Side-chain swaps in a minibinder against a tetrapyrrole methylase domain-containing protein

The target is a tetrapyrrole methylase domain-containing protein from Azospirillaceae.

Target sequence: MSVAALDYRLSTLTALLGVVEALRSLTAAKQQKALSVLPAIDGYAVAAQECIRLLAPERATAGDKVTIVLGPDAGFTGGLAGRLAAAVPVGCSPLVVGSRLQAAFHARSWPVITVEGTSSRVEALPALATKLTNLLPADAAVAVISAKGHEIVCTKLPPLATRPGRHDLLMPLPGEVLLAAAGQQDREARLLHLLVLNHVAEQMARLTTLTGARERIRDRCASLSVELSMARQDGISQEIADLWAGRRVLQH

Starting minibinder: MKVEDLSKDEKREYYKEVIKRLFKKYGIDEDDSGAEIFRKLFWNNAMDEEDKEEFYSFLEFLKS

The two are predicted to dock like this:
């Protein structure tokens, strides 16, 4: 390969390395932003759980099971969508979040209920949590399949608790109204928490992929730098040989 | 006289006034849903500690 061709390839790969570094930086920033919102969600969930504990200490009656699967919207996640889809039991028709995950089920001709909404932006997750909560029957026993770190986990959310209490209707805030609100809020907060953890796991998987790409590009750059040095050395050697040949011609 | 010394009917009237005060203080409209009421009282630790204690006392009354 010529010196000019090697120079061009090295320059092109160096520019690509810069792009990969920028993408890694953006992915890390998304991860950090997502992690920063978890304490507020946890605090709000605790308040809801305490209200439920005080108002309905009795056990809830489970209704039908509903399965939710949370997945990625975008690629470069090391097959995360496929792994999440594989975790769903045969015969289950889950609620599915994430366009990459939805595509994985469609490719398998697997009937699912698609939920529109992006998991790629932390700012969009509260609306998605509300949408999911509104789709769930009060008596549903909910199983959520999602990513946490490097693992695929199944998290169970209980049915909403109920209480009898006609005498509460005379209060400005009846206990039944408060219990229903706390239950919905607990469910929503737990879903939001899982959506945020799932988003973090997506960013982690993407960072791993981009790190691998960076290392491969660096290795190619190092190899091309050696080739370039050798090609320049060969050019110098040929130049010397030509000069020696020319000197012999001129001496005649 | 302390709240625990009140009759059940007196406690009910006491807690009605507590809840009305909290609604006014935290900007809760009578038309707000239960979810919105809960958010206004608890999001970002909105209620101060004295109000929290009174609210949980109200929950204990509702429990009984």
């Amino acid at each position: 390969m010529s010196v000019a061709a090697l120079d061009y390839r090295l320059s092109t790969l160096t520019a690509l390395l810069g792009v990969v570094e920028a993408l890694r930086s953006l992915t890390a920033a998304k991860q950090q932003k997502a992690l920063s919102v978890l304490p507020a969600i946890d605090g709000y969930a605790v308040a809801a759980q305490e209200c439920i504990r005080l108002l309905a200490p009795e056990r809830a009656t489970a209704g039908d099971k509903v399965t939710i699967v949370l997945g990625p919207d975008a690629g470069f996640t090391g097959g995360l969508a496929g792994r999440l889809a594989a975790a769903v039991p045969v015969g289950c028709s889950p609620l599915v979040v994430g366009s990459r995950l939805q595509a994985a089920f469609h490719a398998r001709s697997w009937p699912v209920i698609t939920v529109e909404g992006t998991s790629s932006r932390v700012e969009a997750l509260p609306a998605l949590a509300t949408k999911l909560t509104n789709l769930l029957p009060a008596d549903a026993a909910v199983a959520v399949i999602s990513a946490k770190g490097h693992e695929i986990v199944c998290t169970k959310l209980p049915p909403l608790a109920t209480r009898p209490g006609r005498h509460d209707l005379l209060m400005p805030l009846p206990g039944e109204v408060l219990l229903a609100a706390a239950g919905q809020q607990d469910r929503e907060a737990r879903l939001l928490h899982l959506l945020v953890l799932n988003h973090v796991a997506e960013q982690m998987a993407r960072l791993t992929t981009l790190t691998g790409a960076r290392e491969r590009i660096r290795d190619r750059c190092a190899s091309l730098s050696v080739e370039l040095s050798m090609a320049r050395q060969d050019g110098i050697s040929q130049e010397i040989a030509d000069l020696w040949a020319g000197r012999r011609v001129l001496q005649h | 006289m302390k709240v625990e010394d009140l009759s059940k009917d007196e406690k009910r009237e006491y807690y009605k006034e507590v809840i009305k005060r909290l609604f006014k203080k935290y900007g809760i409209d009578e038309d707000d849903s239960g979810a919105e009421i809960f958010r206004k009282l608890f999001w970002n630790n909105a209620m101060d500690e004295e109000d929290k204690e009174e609210f949980y006392s109200f929950l204990e009354f509702l429990k009984s």

All structures and binding outcomes here are computed predictions, and none has been measured in an assay.

1. Phe23Asp replaces a ring on the binder's first helix that only grazes target Pro172 and Leu173. With this swap, predicted binding suffers badly, and the starting design stays as the current lead. The mutant has no reliable placement on the target. Probably a carboxylate is costly beside these nonpolar residues, and the ring may also support the binder's own core.

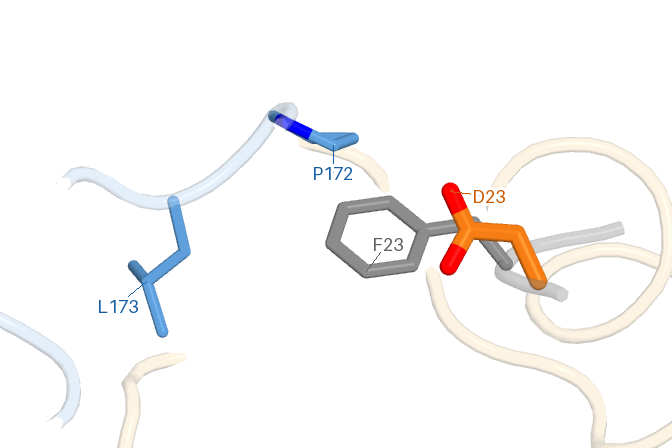
Phe23Asp near target Pro172 and Leu173, with the old side chain gray, the new one orange and target residues blue. Dashes in these pictures mark polar contacts in a single prediction; some don't hold up in repeat predictions, and the text doesn't count them.

2. Leu59Phe enlarges a third-helix residue that nestles among target Cys51, Leu54, Leu55 and Leu178. So, this mutant versus the current lead: it is predicted to bind far more weakly. No convincing docking remains, which suggests that the hydrophobic hollow fits a leucine but cannot take a broad, rigid ring.

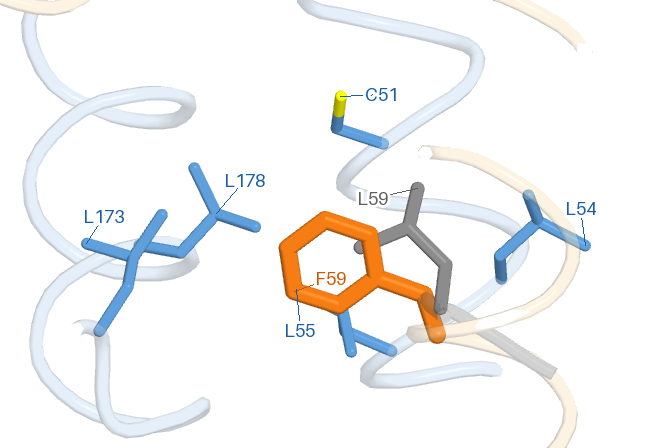
Leu59Phe, overlaid on the earlier design's pose, with target Cys51, Leu54, Leu55, Leu173 and Leu178.

3. Phe42Met changes a second-helix ring that lies against target Tyr44, Ala47 and Cys51. Incorporating it is expected to reduce affinity. The bound arrangement becomes uncertain. Methionine is still hydrophobic, so what goes missing is probably the flat, stiff surface that phenylalanine offers the target helix.

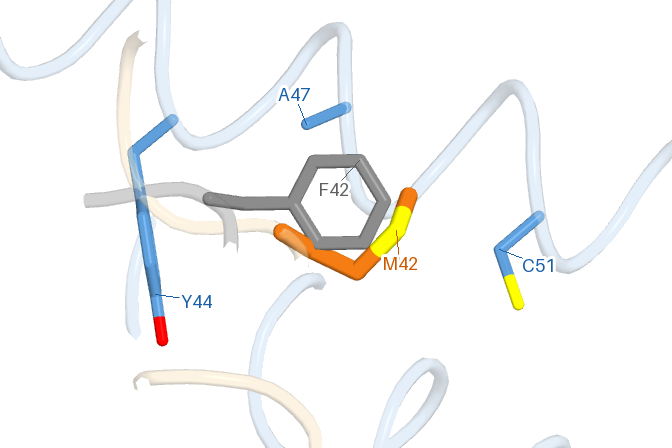
Phe42Met with target Tyr44, Ala47 and Cys51.

4. Ile19Ala shortens a first-helix side chain that rests on target Pro172. The computed outcome is a less stable complex. The mutant cannot be placed with confidence, and a lone methyl presumably falls short of covering the proline ring.

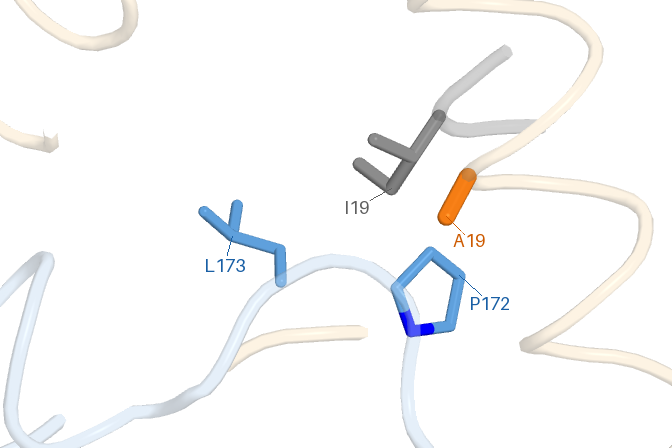
Ile19Ala with target Pro172 and Leu173.

5. Arg12Glu reverses a charge on the first helix, where the arginine leans on target Met171. Here predicted binding improves greatly, and the mutant becomes the current lead. Glu12 lies against target Leu169 and hydrogen-bonds to the backbone of target Leu170. Binder Lys16 also gains a bond to that backbone, while binder Trp43, in a loop, picks up target Ala40 and Ile41. Removing a positive charge one turn from Lys16 may let the helix settle better against the target loop.

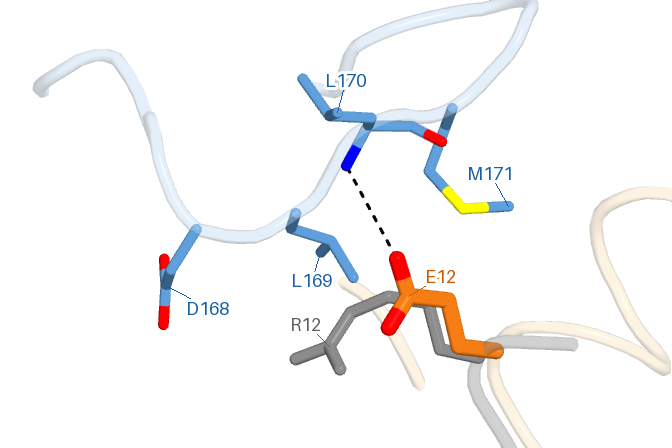
Arg12Glu with target Asp168, Leu169, Leu170 and Met171.

6. Lys16Glu, made with Glu12 in place, reverses another first-helix charge. The lysine touches target Met171 and Pro172 besides bonding to the Leu170 backbone. Against the current lead, the mutant is modelled as a far weaker binder. It finds no dependable binding mode. Glutamate cannot donate a hydrogen bond to a backbone carbonyl, and it likely repels binder Glu12.

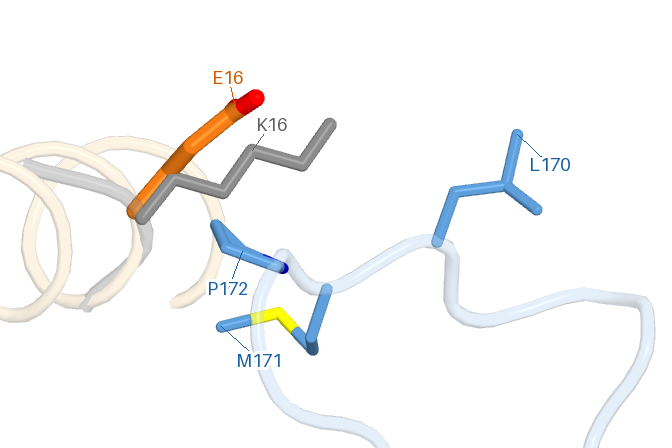
Lys16Glu, superimposed on the earlier design's pose, with target Leu170, Met171 and Pro172.

7. Lys16Met puts an uncharged chain of similar length where the lysine meets target Leu170, Met171 and Pro172. Incorporating it is predicted to cut affinity sharply. Again the docking is unresolved. Since both glutamate and methionine fall short, the position seems to need lysine's charged tip as well as its reach.

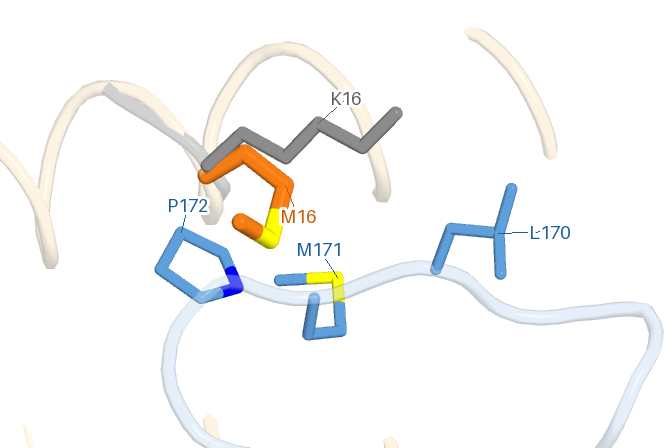
Lys16Met, superimposed on the earlier design's pose, with target Leu170, Met171 and Pro172.

8. Arg39Val alters a second-helix residue that just brushes target Tyr44 and Gln185. The modelled outcome is a strongly destabilized complex. Valine brushes the same pair, but binder Trp43, Phe55 and Tyr56 lose their respective contacts with target Ala40, Leu173 and Leu54. The positive charge may matter at a distance, perhaps through nearby target Glu188, and a β-branched residue also suits a helix poorly.

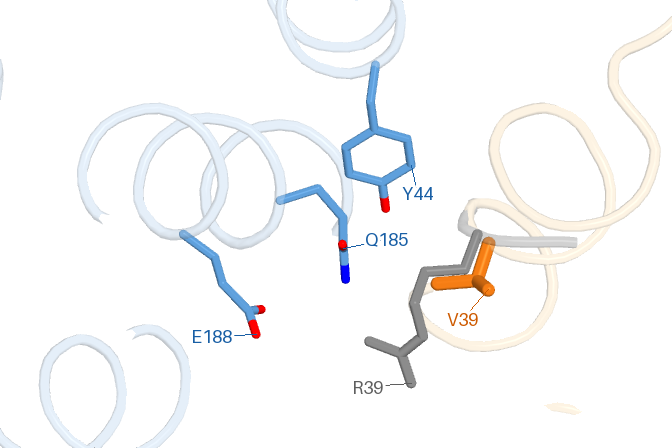
Arg39Val with target Tyr44, Gln185 and Glu188.

9. Phe58Tyr adds a hydroxyl to a third-helix ring that sits against target Met171. With this swap, computed binding improves, and the current lead now carries Arg12Glu/Phe58Tyr. Tyr58 keeps the methionine contact and hydrogen-bonds to the backbone of target Leu173, plausibly pinning that loop. Binder Phe61 gains contact with target Met171, and binder Lys63 with target Ala56. Binder Lys16 loses its bond to target Leu170, so that bond alone is unlikely to explain the lysine's value.

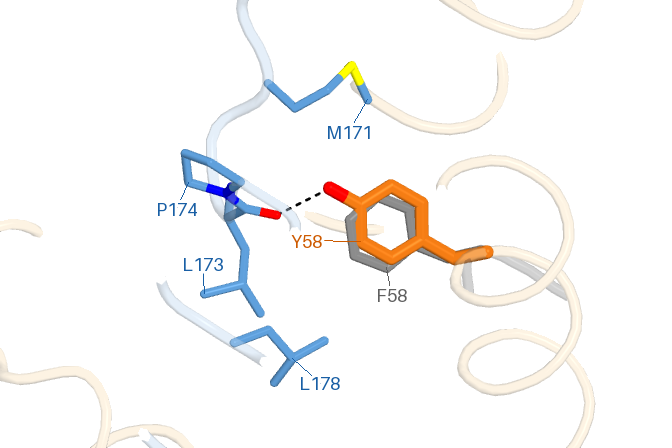
Phe58Tyr with target Met171, Leu173, Pro174 and Leu178.

10. Arg39Lys exchanges one basic residue for another where the arginine skims target Tyr44 and Gln185. So, this mutant versus the current lead: they are predicted to bind about equally, and the arginine stays. Lys39 makes fuller contact with target Gln185, to no evident benefit. A long, positively charged side chain appears to be enough.

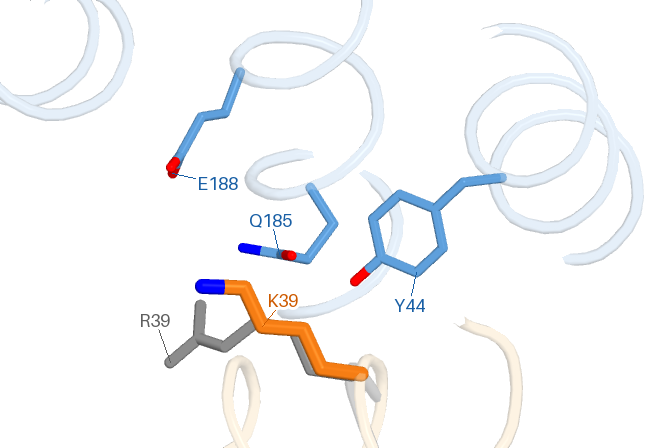
Arg39Lys with target Tyr44, Gln185 and Glu188.

11. Leu62Pro falls near the end of the third helix, where the leucine touches target Leu55 and its backbone hydrogen-bonds to target Arg163. Incorporating it is expected to reduce affinity severely. Pro62 holds no lasting contact with the target. Packing rearranges elsewhere too, with binder Phe38 trading target Leu178 for Ala47, and binder Glu12 trading target Leu169 for Leu170. Proline probably distorts the last turn of the helix, undoing both of the leucine's interactions.

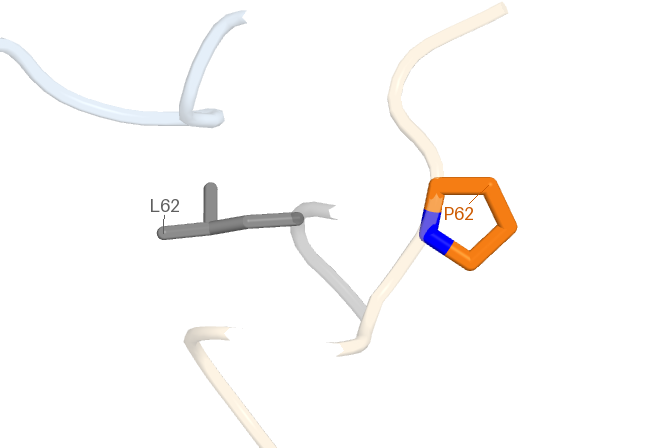
Leu62Pro, with the old binder overlaid on the new pose and no target residue near enough to draw.

12. Tyr56Glu replaces a third-helix ring lying across target Glu50 and Leu54. The predicted outcome is a much less stable complex. Glu56 keeps only the leucine contact, and the binder shifts: its Phe42 moves from target Tyr44 toward Glu50 and Leu54, and its Lys16 leaves target Met171. Repulsion from target Glu50, together with the lost aromatic surface, is a likely cause.

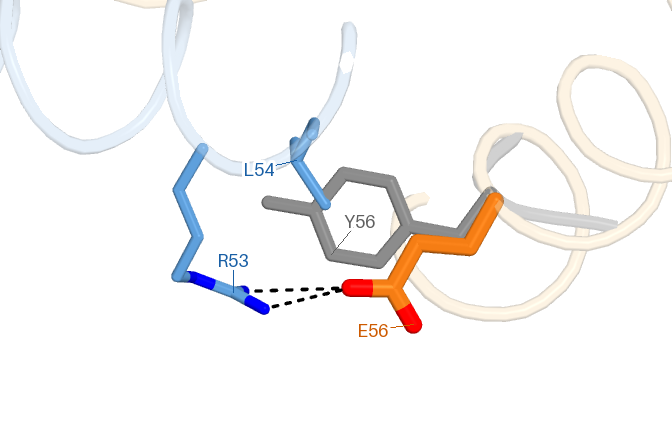
Tyr56Glu, with the old binder overlaid on the new pose, beside target Arg53 and Leu54.

13. Arg39Leu puts a helix-friendly hydrophobic residue in place of the arginine that lightly touches target Tyr44 and Gln185. In this case modelled binding suffers heavily. No trustworthy complex emerges. With valine and leucine both costly and lysine tolerated, charge looks a better explanation than helix propensity, although the direct contacts do not account for so large an effect.

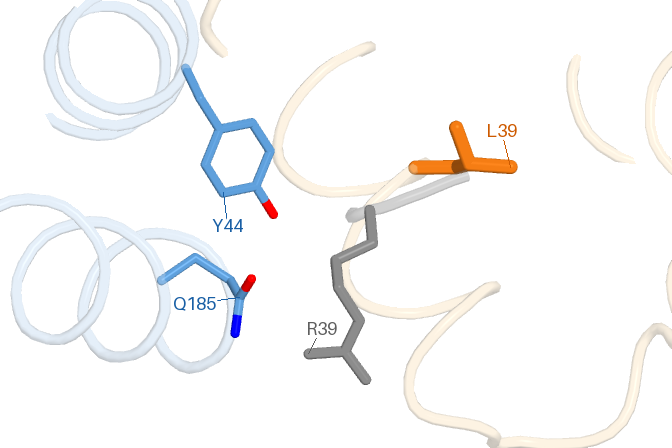
Arg39Leu, set on the earlier design's pose, with target Tyr44 and Gln185.

14. Tyr58Ile gives the third helix a branched aliphatic residue where the tyrosine meets target Met171 and bonds to the Leu173 backbone. Compared with the current lead, the mutant is predicted to bind far more weakly. Its position on the target is ill defined. Isoleucine lacks both the ring, which phenylalanine also supplies, and the hydroxyl, so it probably cannot reach the target loop in the same way.

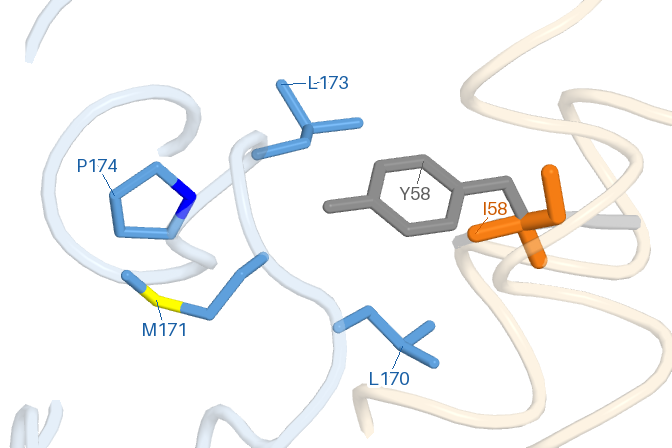
Tyr58Ile with target Leu170, Met171, Leu173 and Pro174.

15. Ala35Val adds bulk on the second helix, where the alanine scarcely reaches target Ala181 and Gln185. Incorporating it lowers computed affinity by a wide margin. Val35 does press against target Ala181, but binder Phe38, Phe42 and Trp43 lose target Leu178, Tyr44 and Ala40, respectively. The valine seems to act as a wedge, gaining one small contact while loosening the aromatic cluster.

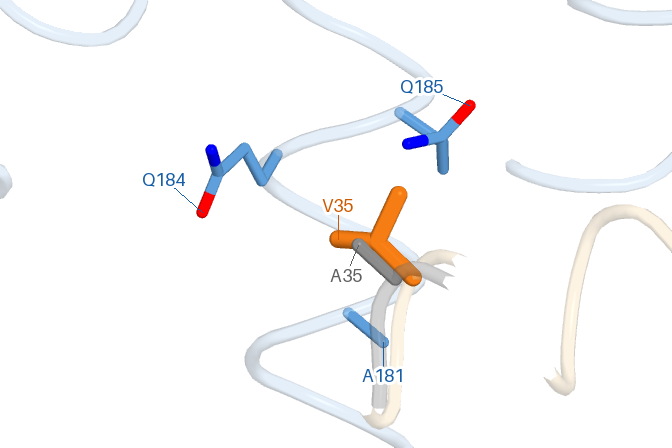
Ala35Val with target Ala181, Gln184 and Gln185.

The best design of the series is Arg12Glu/Phe58Tyr, which has a confidently modelled interface and is predicted to bind far better than the starting minibinder.

Its sequence: MKVEDLSKDEKEEYYKEVIKRLFKKYGIDEDDSGAEIFRKLFWNNAMDEEDKEEFYSYLEFLKS

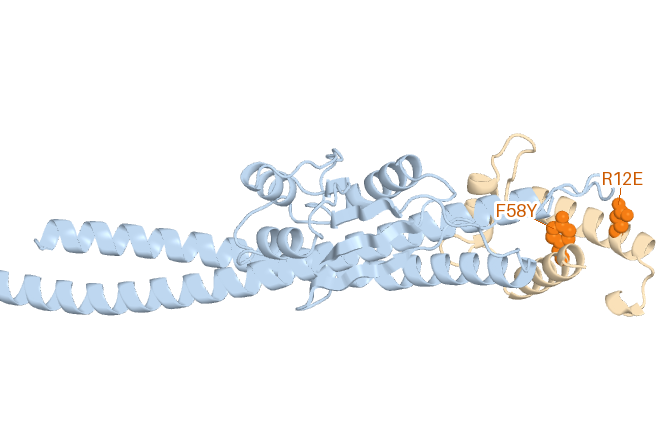
The whole final complex, with the target pale blue, the binder pale orange and the Arg12Glu/Phe58Tyr side chains as orange spheres.

Against this target, the predictions favor a closely fitted hydrophobic face on the target's helices. Binder Phe38, Phe42 and Trp43 gather around target Tyr44, while binder Phe55, Tyr56, Leu59 and Leu62 cover the patch formed by target Leu54, Leu55 and Leu178. Among the residues compared, aromatic rings are preferred at binder positions 42 and 56, leucine at 59 and 62, and a small alanine at 35.

Along the target loop from Leu169 to Leu173, the predictions favor a binder that combines nonpolar cover from Ile19 and Phe23 with well-placed polar groups: glutamate at 12, lysine at 16 and a tyrosine at 58 that can bond to the target backbone. Binder position 39 does best with arginine or lysine, despite its modest contact. The swaps to avoid in the binder are extra bulk at 35 or 59, truncation at 19, acids at 16, 23 or 56, loss of positive charge at 16 or 39, loss of the ring at 42 or 58, and proline at 62.